Q: The target is a YncE family protein from Pseudomonadota, with this sequence: MKLSKPSADSAKCEISALVAVGRAPYGAALSPDGKQLYSGNLADNTVSVIDVASLKVVATIAGFKQPRQAIVFTRDGKLAYVLNEDLSISKVDRSNQQIVQQLAAKS

The starting antibody Fv, numbered sequentially along each chain, is: VH: QITLKESGPTLVKPTQTLTLTCTVSGFSLTSSYVNWIRQPPGKALEWLGVIFNGDSKNYNAAFMSRLTITKDNSKNQVVLTMNNMDPVDTATYYCARSDKGGNFLLFDYWGQGTLVTVSS VL: DIQMTQSPSSLSASVGDRVTITCKASQDIDENLAWYQQKPGKAPKLLIYDADTRATGVPDRFSGSGYGTDFTFTISSLQPEDIATYFCQQYLIVPATFGQGTKLEIK

Predicted complex (target, then binder):
């Protein structure tokens, strides 16, 4: 996963770090407080949690069903919802970085 | 043939640490997950936790302070460690498989179970 | 945690009878319910998942139904080999939780 550092004095972005995550990463979502990135690793059925300050993977959440880039956080930042390839949704409790609910796809 | 087999049976004394080994065959620990579930005498089954393909785990909060699940993919083994055993922890302990990419709490193959007795 | 209440706790029936076991969740679990069979001295066997879907190789005399909080397991025509304890399990919310079981005996 490639991370870009914005510059306040420039209209351009540069790659400032490369962070090793899992296989077939699709994209990342930033937590509401800006402190963590979630990256879905489709081929590993995991989500990497990246600490923005240290640029390190601090947790790997497992048990997804081919997770994709569609990751959303609740406004209070306590929960994350991750869309899987089969259109199911995995609900993550961010206090312990674990899946607490799996919501089946609905027509 | 998919099989899971728990080590034991085991007698432990109160306060001691329980260690159980689940040996699996017919599937890879890189393609499926292994769970630990127990049944106290006369009571419902209790899910303890799961270990995923890497080092990631999901533990039942009621047990997580004294529970550790580890694995060795090359030996086809998953190890349960539970500290500070008490007579109320007397139960039949099972390991069970859940498939990668399915619901990790849906257990399609189980071991035969092993009795753990905790007494003086 | 979601509490699963199963009834009856035991039941006795004759070969050929229709047997019905119920399971009630303390909160809405949609269709996230499994039924297991455990014969004496044997490992549990998955019979039904998603409330109504038979696992591979399970005879069609076994069926399940329900959605939300109230679930039913049925054996349409009881066979001698169906002597077992049957239990339900929810898998919507971590931790997985189980009914206390129904011991089925043949008259």
């Amino acid at each position: 996963m490639k991370l870009s550092k914005p510059s306040a004095d420039s209209a351009k972005c540069e790659i400032s770090a490369l962070v090793a995550v899992g296989r077939a990463p699709y994209g990342a979502a930033l937590s509401p407080d800006g402190k963590q990135l979630y990256s879905g690793n489709l081929a590993d059925n995991t989500v990497s949690v990246i600490d923005v300050a240290s640029l390190k993977v601090v947790a790997t959440i497992a048990g997804f069903k081919q997770p994709r880039q569609a990751i959303v956080f609740t406004r209070d930042g306590k929960l994350a919802y991750v869309l899987n390839e089969d259109l199911s949704i995995s609900k993550v409790d961010r206090s312990n970085q674990q899946i607490v609910q799996q919501l089946a796809a609905k027509s | 043939q998919i099989t899971l087999k728990e080590s034991g049976p085991t007698l432990v004394k109160p306060t001691q640490t329980l260690t159980l080994t689940c040996t699996v065959s017919g599937f890879s620990l890189t393609s499926s997950y292994v769970n630990w579930i127990r049944q106290p005498p006369g009571k419902a089954l209790e899910w303890l936790g799961v270990i995923f393909n890497g080092d990631s785990k999901n533990y039942n909060a009621a047990f997580m302070s004294r529970l550790t699940i580890t694995k060795d993919n090359s030996k086809n083994q998953v190890v349960l460690t539970m500290n500070n055993m008490d007579p109320v922890d007397t139960a039949t302990y099972y390991c069970a498989r859940s498939d990668k990419g399915g619901n990790f709490l849906l257990f399609d193959y189980w071991g035969q179970g092993t009795l753990v007795t905790v007494s003086s | 945690d979601i509490q699963m209440t199963q009834s009856p706790s035991s039941l006795s029936a004759s070969v050929g009878d229709r047997v019905t076991i119920t399971c009630k969740a303390s909160q809405d679990i949609d269709e996230n319910l499994a039924w297991y069979q455990q014969k004496p001295g044997k490992a549990p066997k998955l019979l039904i998942y998603d409330a109504d879907t038979r696992a591979t190789g399970v005879p069609d005399r076994f069926s399940g139904s329900g959605y939300g909080t109230d679930f039913t397991f049925t054996i349409s025509s009881l066979q001698p080999e169906d002597i077992a304890t049957y239990f339900c399990q929810q898998y919507l919310i971590v931790p997985a939780t189980f009914g206390q079981g129904t011991k089925l005996e043949i008259k």

A: All structures and effects on binding here are computed, not measured.

Q: What does VH F52Y do?

A: It is predicted to weaken binding. In CDR-H2, VH F52 rests against target A62 and G63, whereas the tyrosine variant has no reliable pose. There may be little room for an added hydroxyl so near the target's backbone. The phenylalanine stays.

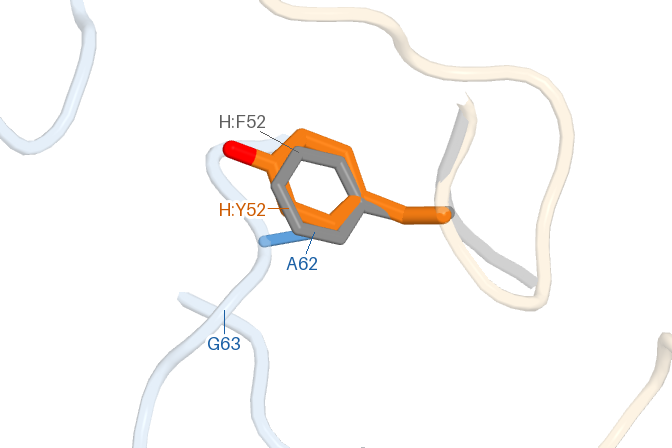
VH F52Y is overlaid on the parent's pose beside target A62 and G63, with the old side chain gray, the new one orange and the target's residues blue. These views use one predicted model apiece and draw its polar contacts as dashes; only those that persist from model to model count as bonds in the text.

Q: And the pair VH F52N/S56M?

A: Predicted affinity is lower, so neither is kept. The pair removes the ring lying on target A62 and G63, along with the serine that hydrogen-bonds to the backbone of target T60. The variant cannot be placed with confidence, and either replacement could be responsible.

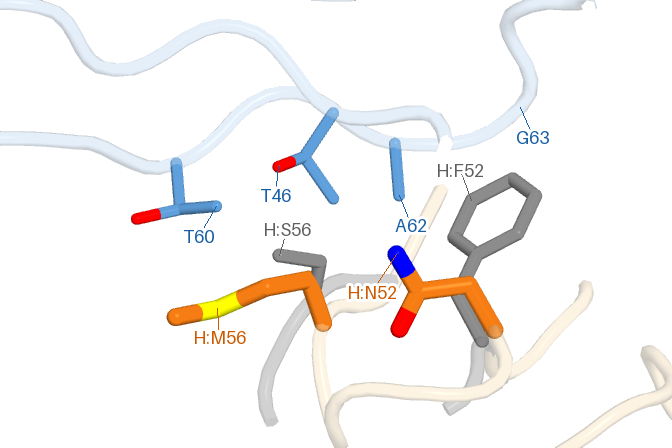
VH F52N/S56M is overlaid on the parent's pose near target T46, T60, A62 and G63.

Q: What about VH K100E/VL E31D?

A: The modelled interaction gets weaker, and the parent sequence stands. VH K100, in CDR-H3, touches target N45 and lies near the positive target R23, while VL E31, in CDR-L1, grazes target A104. Glutamate might seem a natural partner for arginine, but with two replacements and no dependable pose, the cause remains open.

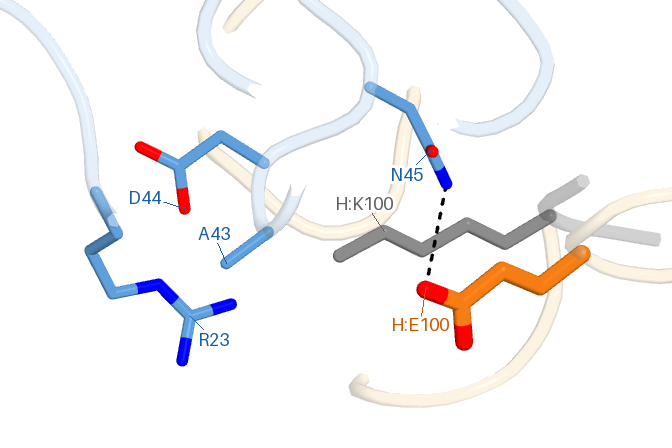
VH K100E is shown with target R23, A43, D44 and N45.

Q: How does VH K100T fare?

A: It is predicted to strengthen binding and joins the parent sequence. Threonine only brushes target N45, but it removes the positive charge beside target R23. Elsewhere in the loop, VH N103 gains a hydrogen bond to target Q102. Relief of repulsion and that new bond plausibly outweigh the lost packing.

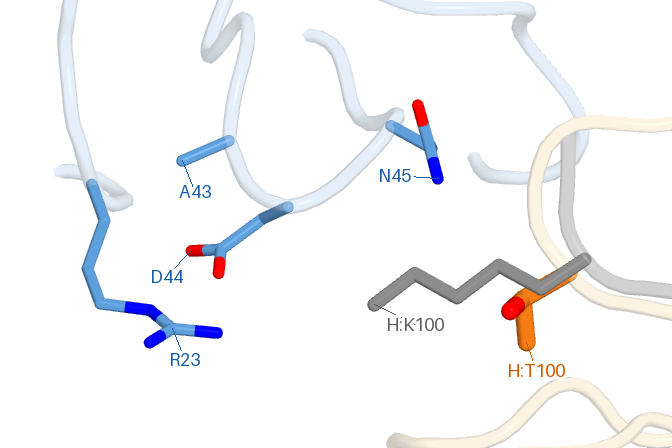
VH K100T appears beside target R23, A43, D44 and N45.

Q: What happens with VL N32S?

A: Predicted affinity is higher, and the serine is carried forward. Neither residue at this CDR-L1 position holds a steady contact with the target in this step, so the contacts do not explain the gain.

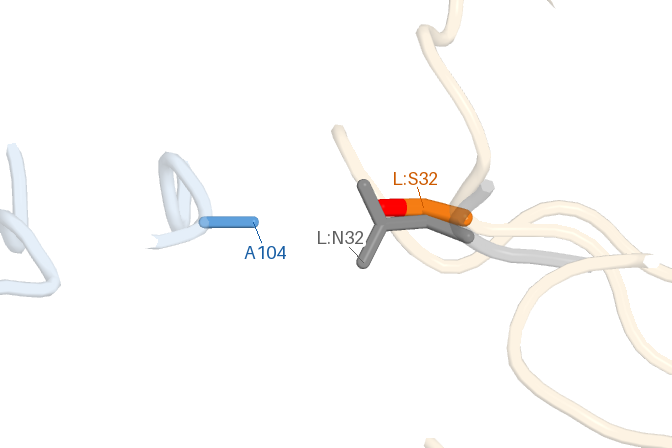
VL N32S is shown with target A104.

Q: And VL L92E, in CDR-L3?

A: This replacement is predicted to be beneficial and is kept. Leucine lies against target Q101 and L103. Glutamate gives up the latter contact but both packs against and hydrogen-bonds to target Q101, while the backbone-to-backbone bond with target Q102 persists. A polar partner seems to suit the glutamine's amide better than a hydrocarbon does.

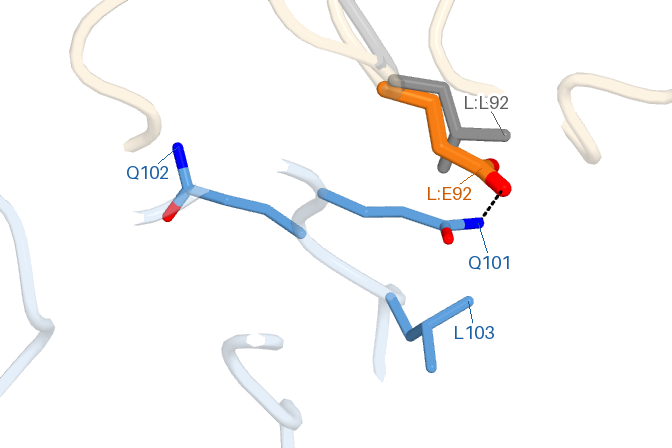
VL L92E is drawn with target Q101, Q102 and L103.

Q: What does VH S56W do?

A: It is predicted to weaken binding greatly, so serine remains. Tryptophan spreads over target T46, T60 and A62 but forfeits the hydrogen bond to the target T60 backbone. The bonds from the VH K57 backbone to target Q98 and from VH N103 to target Q102 also disappear, suggesting that its bulk disturbs the wider fit.

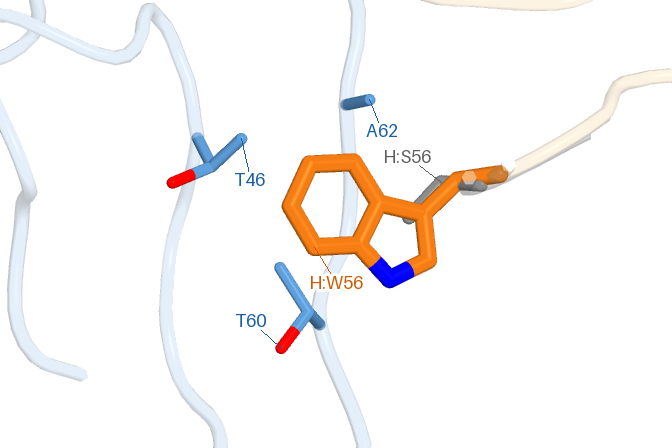
VH S56W is shown with target T46, T60 and A62.

Q: How about VL E92Y?

A: The modelled interaction gets weaker, and glutamate stays. Tyrosine still packs against and hydrogen-bonds to target Q101, and it reaches target L103, but the backbone pairing with target Q102 is gone. A large ring may fit this stretch less comfortably than a flexible polar chain.

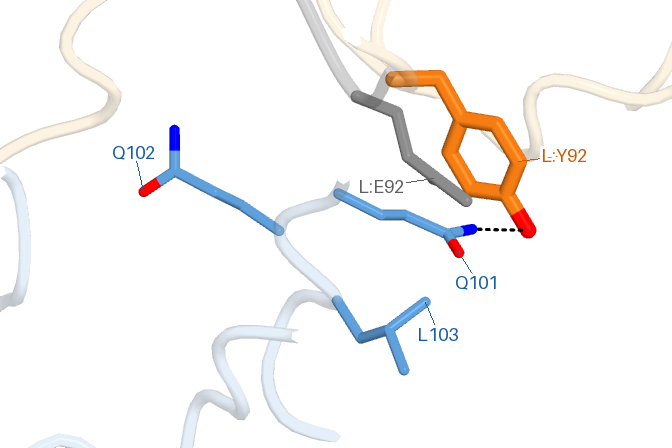
VL E92Y appears alongside target Q101, Q102 and L103.

Q: What comes of VL E31V?

A: It is predicted to be neutral and is not adopted. Valine, like glutamate, only skims target A104, so the charge here seems to matter little. The VH T100 backbone gains a hydrogen bond to target N45 without a clear net benefit.

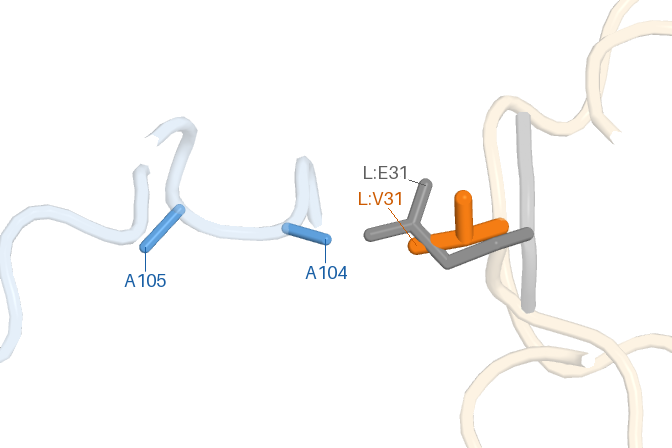
VL E31V is shown near target A104 and A105.

Q: And VL V94L?

A: Predicted affinity is much lower, so valine is retained. In CDR-L3, it sits against target V100 and pairs with its backbone. Leucine keeps both contacts and also reaches target I99, yet the bonds from VH K57 to target Q98 and VH N103 to target Q102 are lost. The longer side chain may nudge the target away from VH.

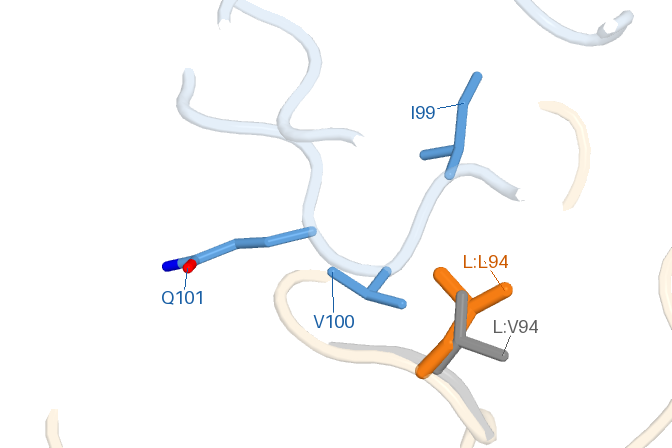
VL V94L is drawn with target I99, V100 and Q101.

Q: What is the effect of VL D30Q/E92T?

A: The modelled interaction gets stronger, and both enter the parent sequence. In CDR-L1, VL D30 forms a salt bridge with target K106; glutamine instead lies against target A104 and hydrogen-bonds to its backbone. VL T92 drops the glutamate's contacts with target Q101, keeps the backbone pairing with target Q102 and adds a side-chain bond to that same backbone. Bonding to the target's main chain may be worth more than the contacts surrendered, though neither replacement can be credited alone.

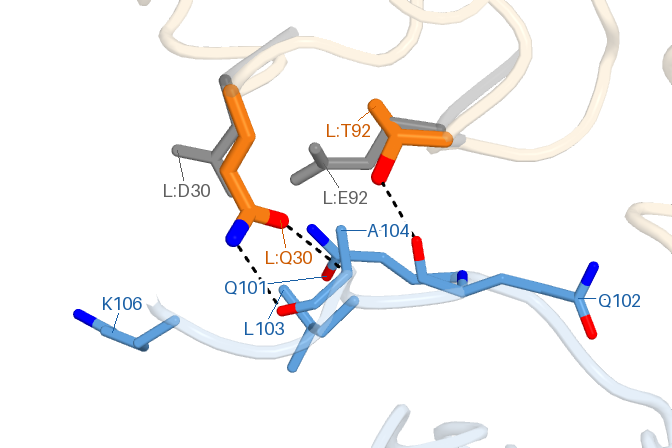
VL D30Q/E92T is shown with target Q101, Q102, L103, A104 and K106.

Q: What about VH G102D, in CDR-H3?

A: Predicted affinity is about the same, and glycine stays. Both residues make only glancing contact with target K65. Although aspartate carries the opposite charge to that lysine, no salt bridge appears.

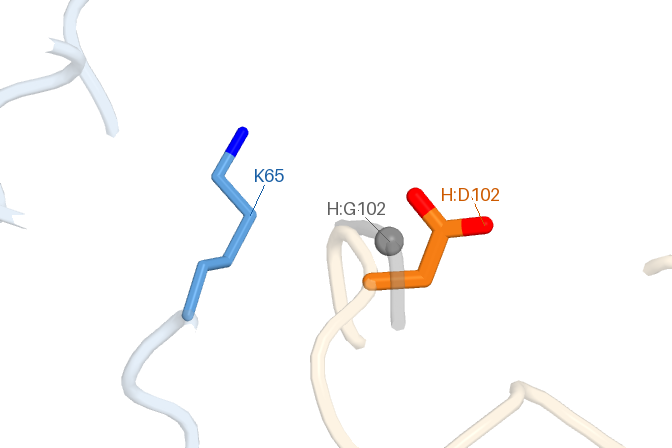
VH G102D appears beside target K65.

Q: How does VL S32G fare?

A: It is predicted to be neutral, leaving the parent sequence unchanged. The serine's faint contact with target A104 goes, and VL Q30 gains packing against target L103. Meanwhile, target Q102 loses its contact with VH F104 and the side-chain bond from VL T92. These shifts may roughly cancel.

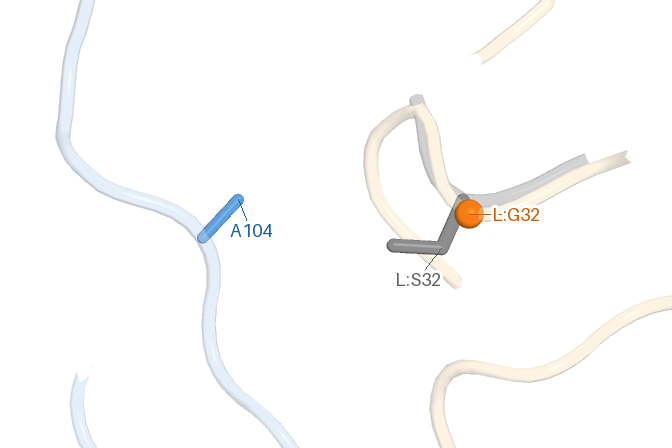
VL S32G is drawn with target A104.

Q: And VL Q30D/T92F?

A: The pair is predicted to be strongly deleterious and is dropped. The restored aspartate has no stable contact, losing the glutamine's hold on target A104. Phenylalanine leans on target Q101 and L103 but lacks the threonine's hydrogen bonds to the target Q102 backbone. Losing main-chain bonds in both loops probably matters, but the share of each is unknown.

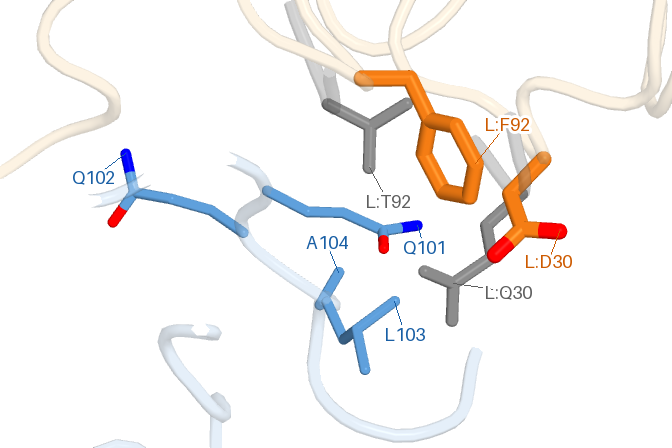
VL Q30D/T92F is shown with target Q101, Q102, L103 and A104.

Q: What does VL T92Y do by itself?

A: It is predicted to weaken binding, so threonine remains. Tyrosine covers target Q101, Q102 and L103, hydrogen-bonds to target Q101 and this time preserves the backbone pairing. The threonine's side-chain bond to the target Q102 backbone is lost, however. As in the earlier tyrosine step, broader contact apparently does not make up for a ring's poorer fit.

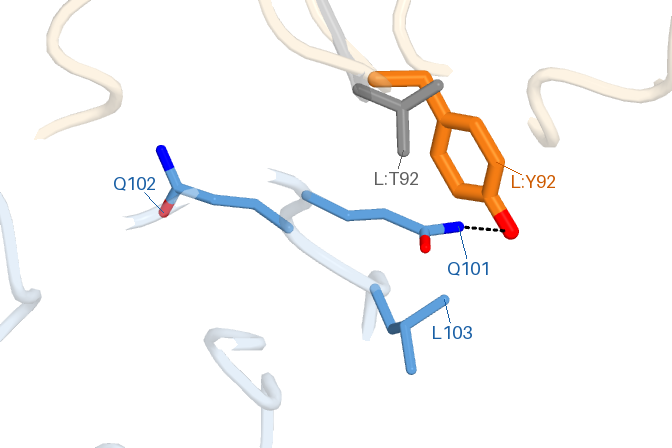
VL T92Y appears with target Q101, Q102 and L103.

Q: What happens with VH N53L?

A: The modelled interaction gets far weaker, and asparagine is kept. This CDR-H2 residue has only marginal contact with target D44, and the leucine variant yields no trustworthy pose. The contacts do not account for so large an effect; perhaps asparagine supports the loop's shape.

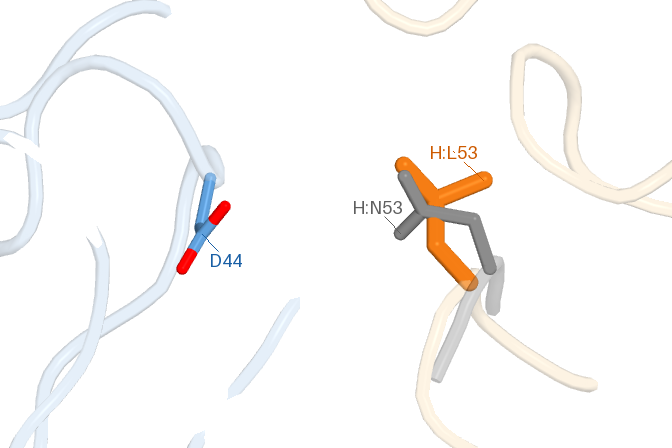
VH N53L is overlaid on the parent's pose near target D44.

Q: How about VL E31W?

A: Predicted affinity is lower, so glutamate stays. It hardly reaches target A104 and A105, whereas tryptophan packs against both and against target K106. Since valine is tolerated here, the ring's bulk is a likelier cause than the missing charge.

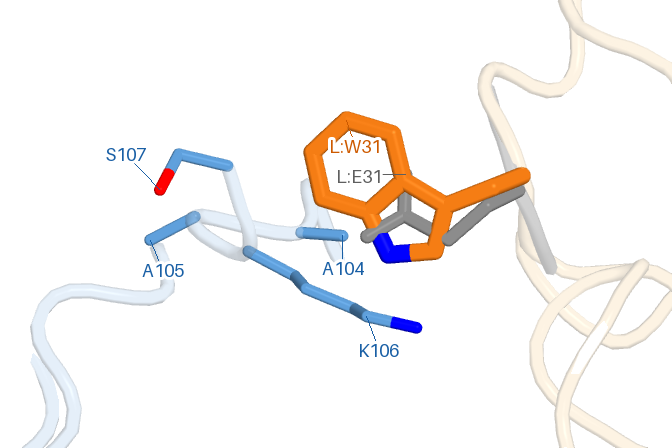
VL E31W is shown with target A104, A105, K106 and S107.

Q: And VH N58M?

A: It is predicted to weaken binding sharply and is not kept. In CDR-H2, asparagine rests against target Q98 and hydrogen-bonds to the target I99 backbone. The variant has no convincing pose, possibly because methionine lacks the amide needed for that bond.

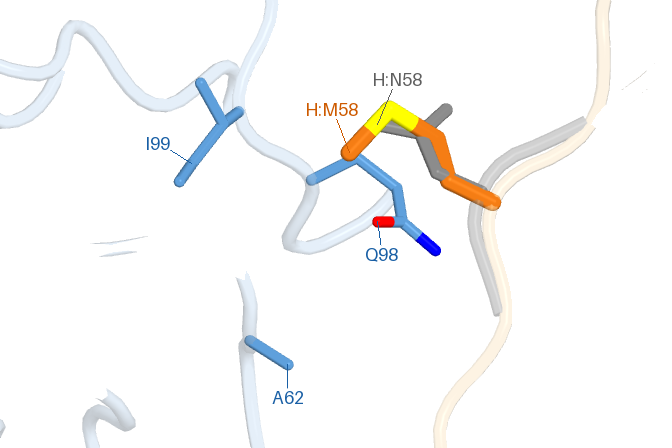
VH N58M is overlaid on the parent's pose with target A62, Q98 and I99.

Q: Which design comes out best overall?

A: The one carrying VH K100T and VL D30Q/N32S/L92T, whose predicted affinity is far higher than that of the start. Its sequence is: VH: QITLKESGPTLVKPTQTLTLTCTVSGFSLTSSYVNWIRQPPGKALEWLGVIFNGDSKNYNAAFMSRLTITKDNSKNQVVLTMNNMDPVDTATYYCARSDTGGNFLLFDYWGQGTLVTVSS VL: DIQMTQSPSSLSASVGDRVTITCKASQDIQESLAWYQQKPGKAPKLLIYDADTRATGVPDRFSGSGYGTDFTFTISSLQPEDIATYFCQQYTIVPATFGQGTKLEIK

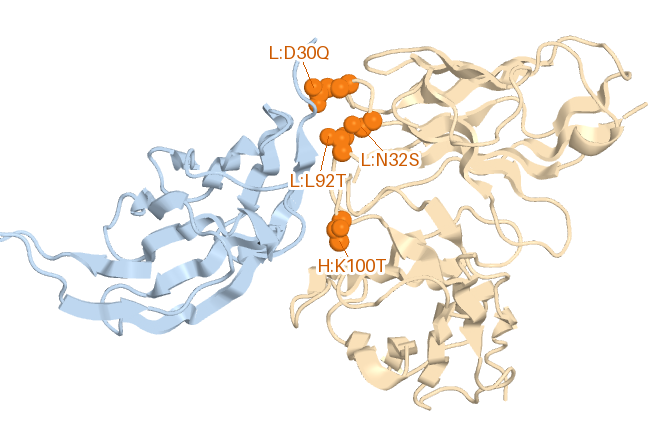
The whole final complex shows the target in pale blue and the binder in pale orange, with side chains that differ from the start as orange spheres.

Q: What does this target want from a binder?

A: The predictions favor hydrogen bonds to the target's backbone, especially from target I99 to A104. VH N58 bonds to target I99, VL V94 to target V100, VL T92 to target Q102 and VL Q30 to target A104, while VH S56 holds target T60 on another strand. That points to small hydroxyl side chains at VH 56 and VL 92, amides at VH 58 and VL 30, and a compact valine at VL 94.

Aromatic packing centers on target G63, which meets VH Y33, F52 and F104, though only VH F52 is varied here. The predictions also favor uncharged threonine over lysine at VH 100 near target R23 and, for less clear reasons, asparagine at VH 53 and a small residue at VL 32.

They disfavor large rings at VH 56, VL 31 and VL 92, and leucine at VL 94. Each of these touches more of the target, yet predicted affinity falls, often as hydrogen bonds are lost.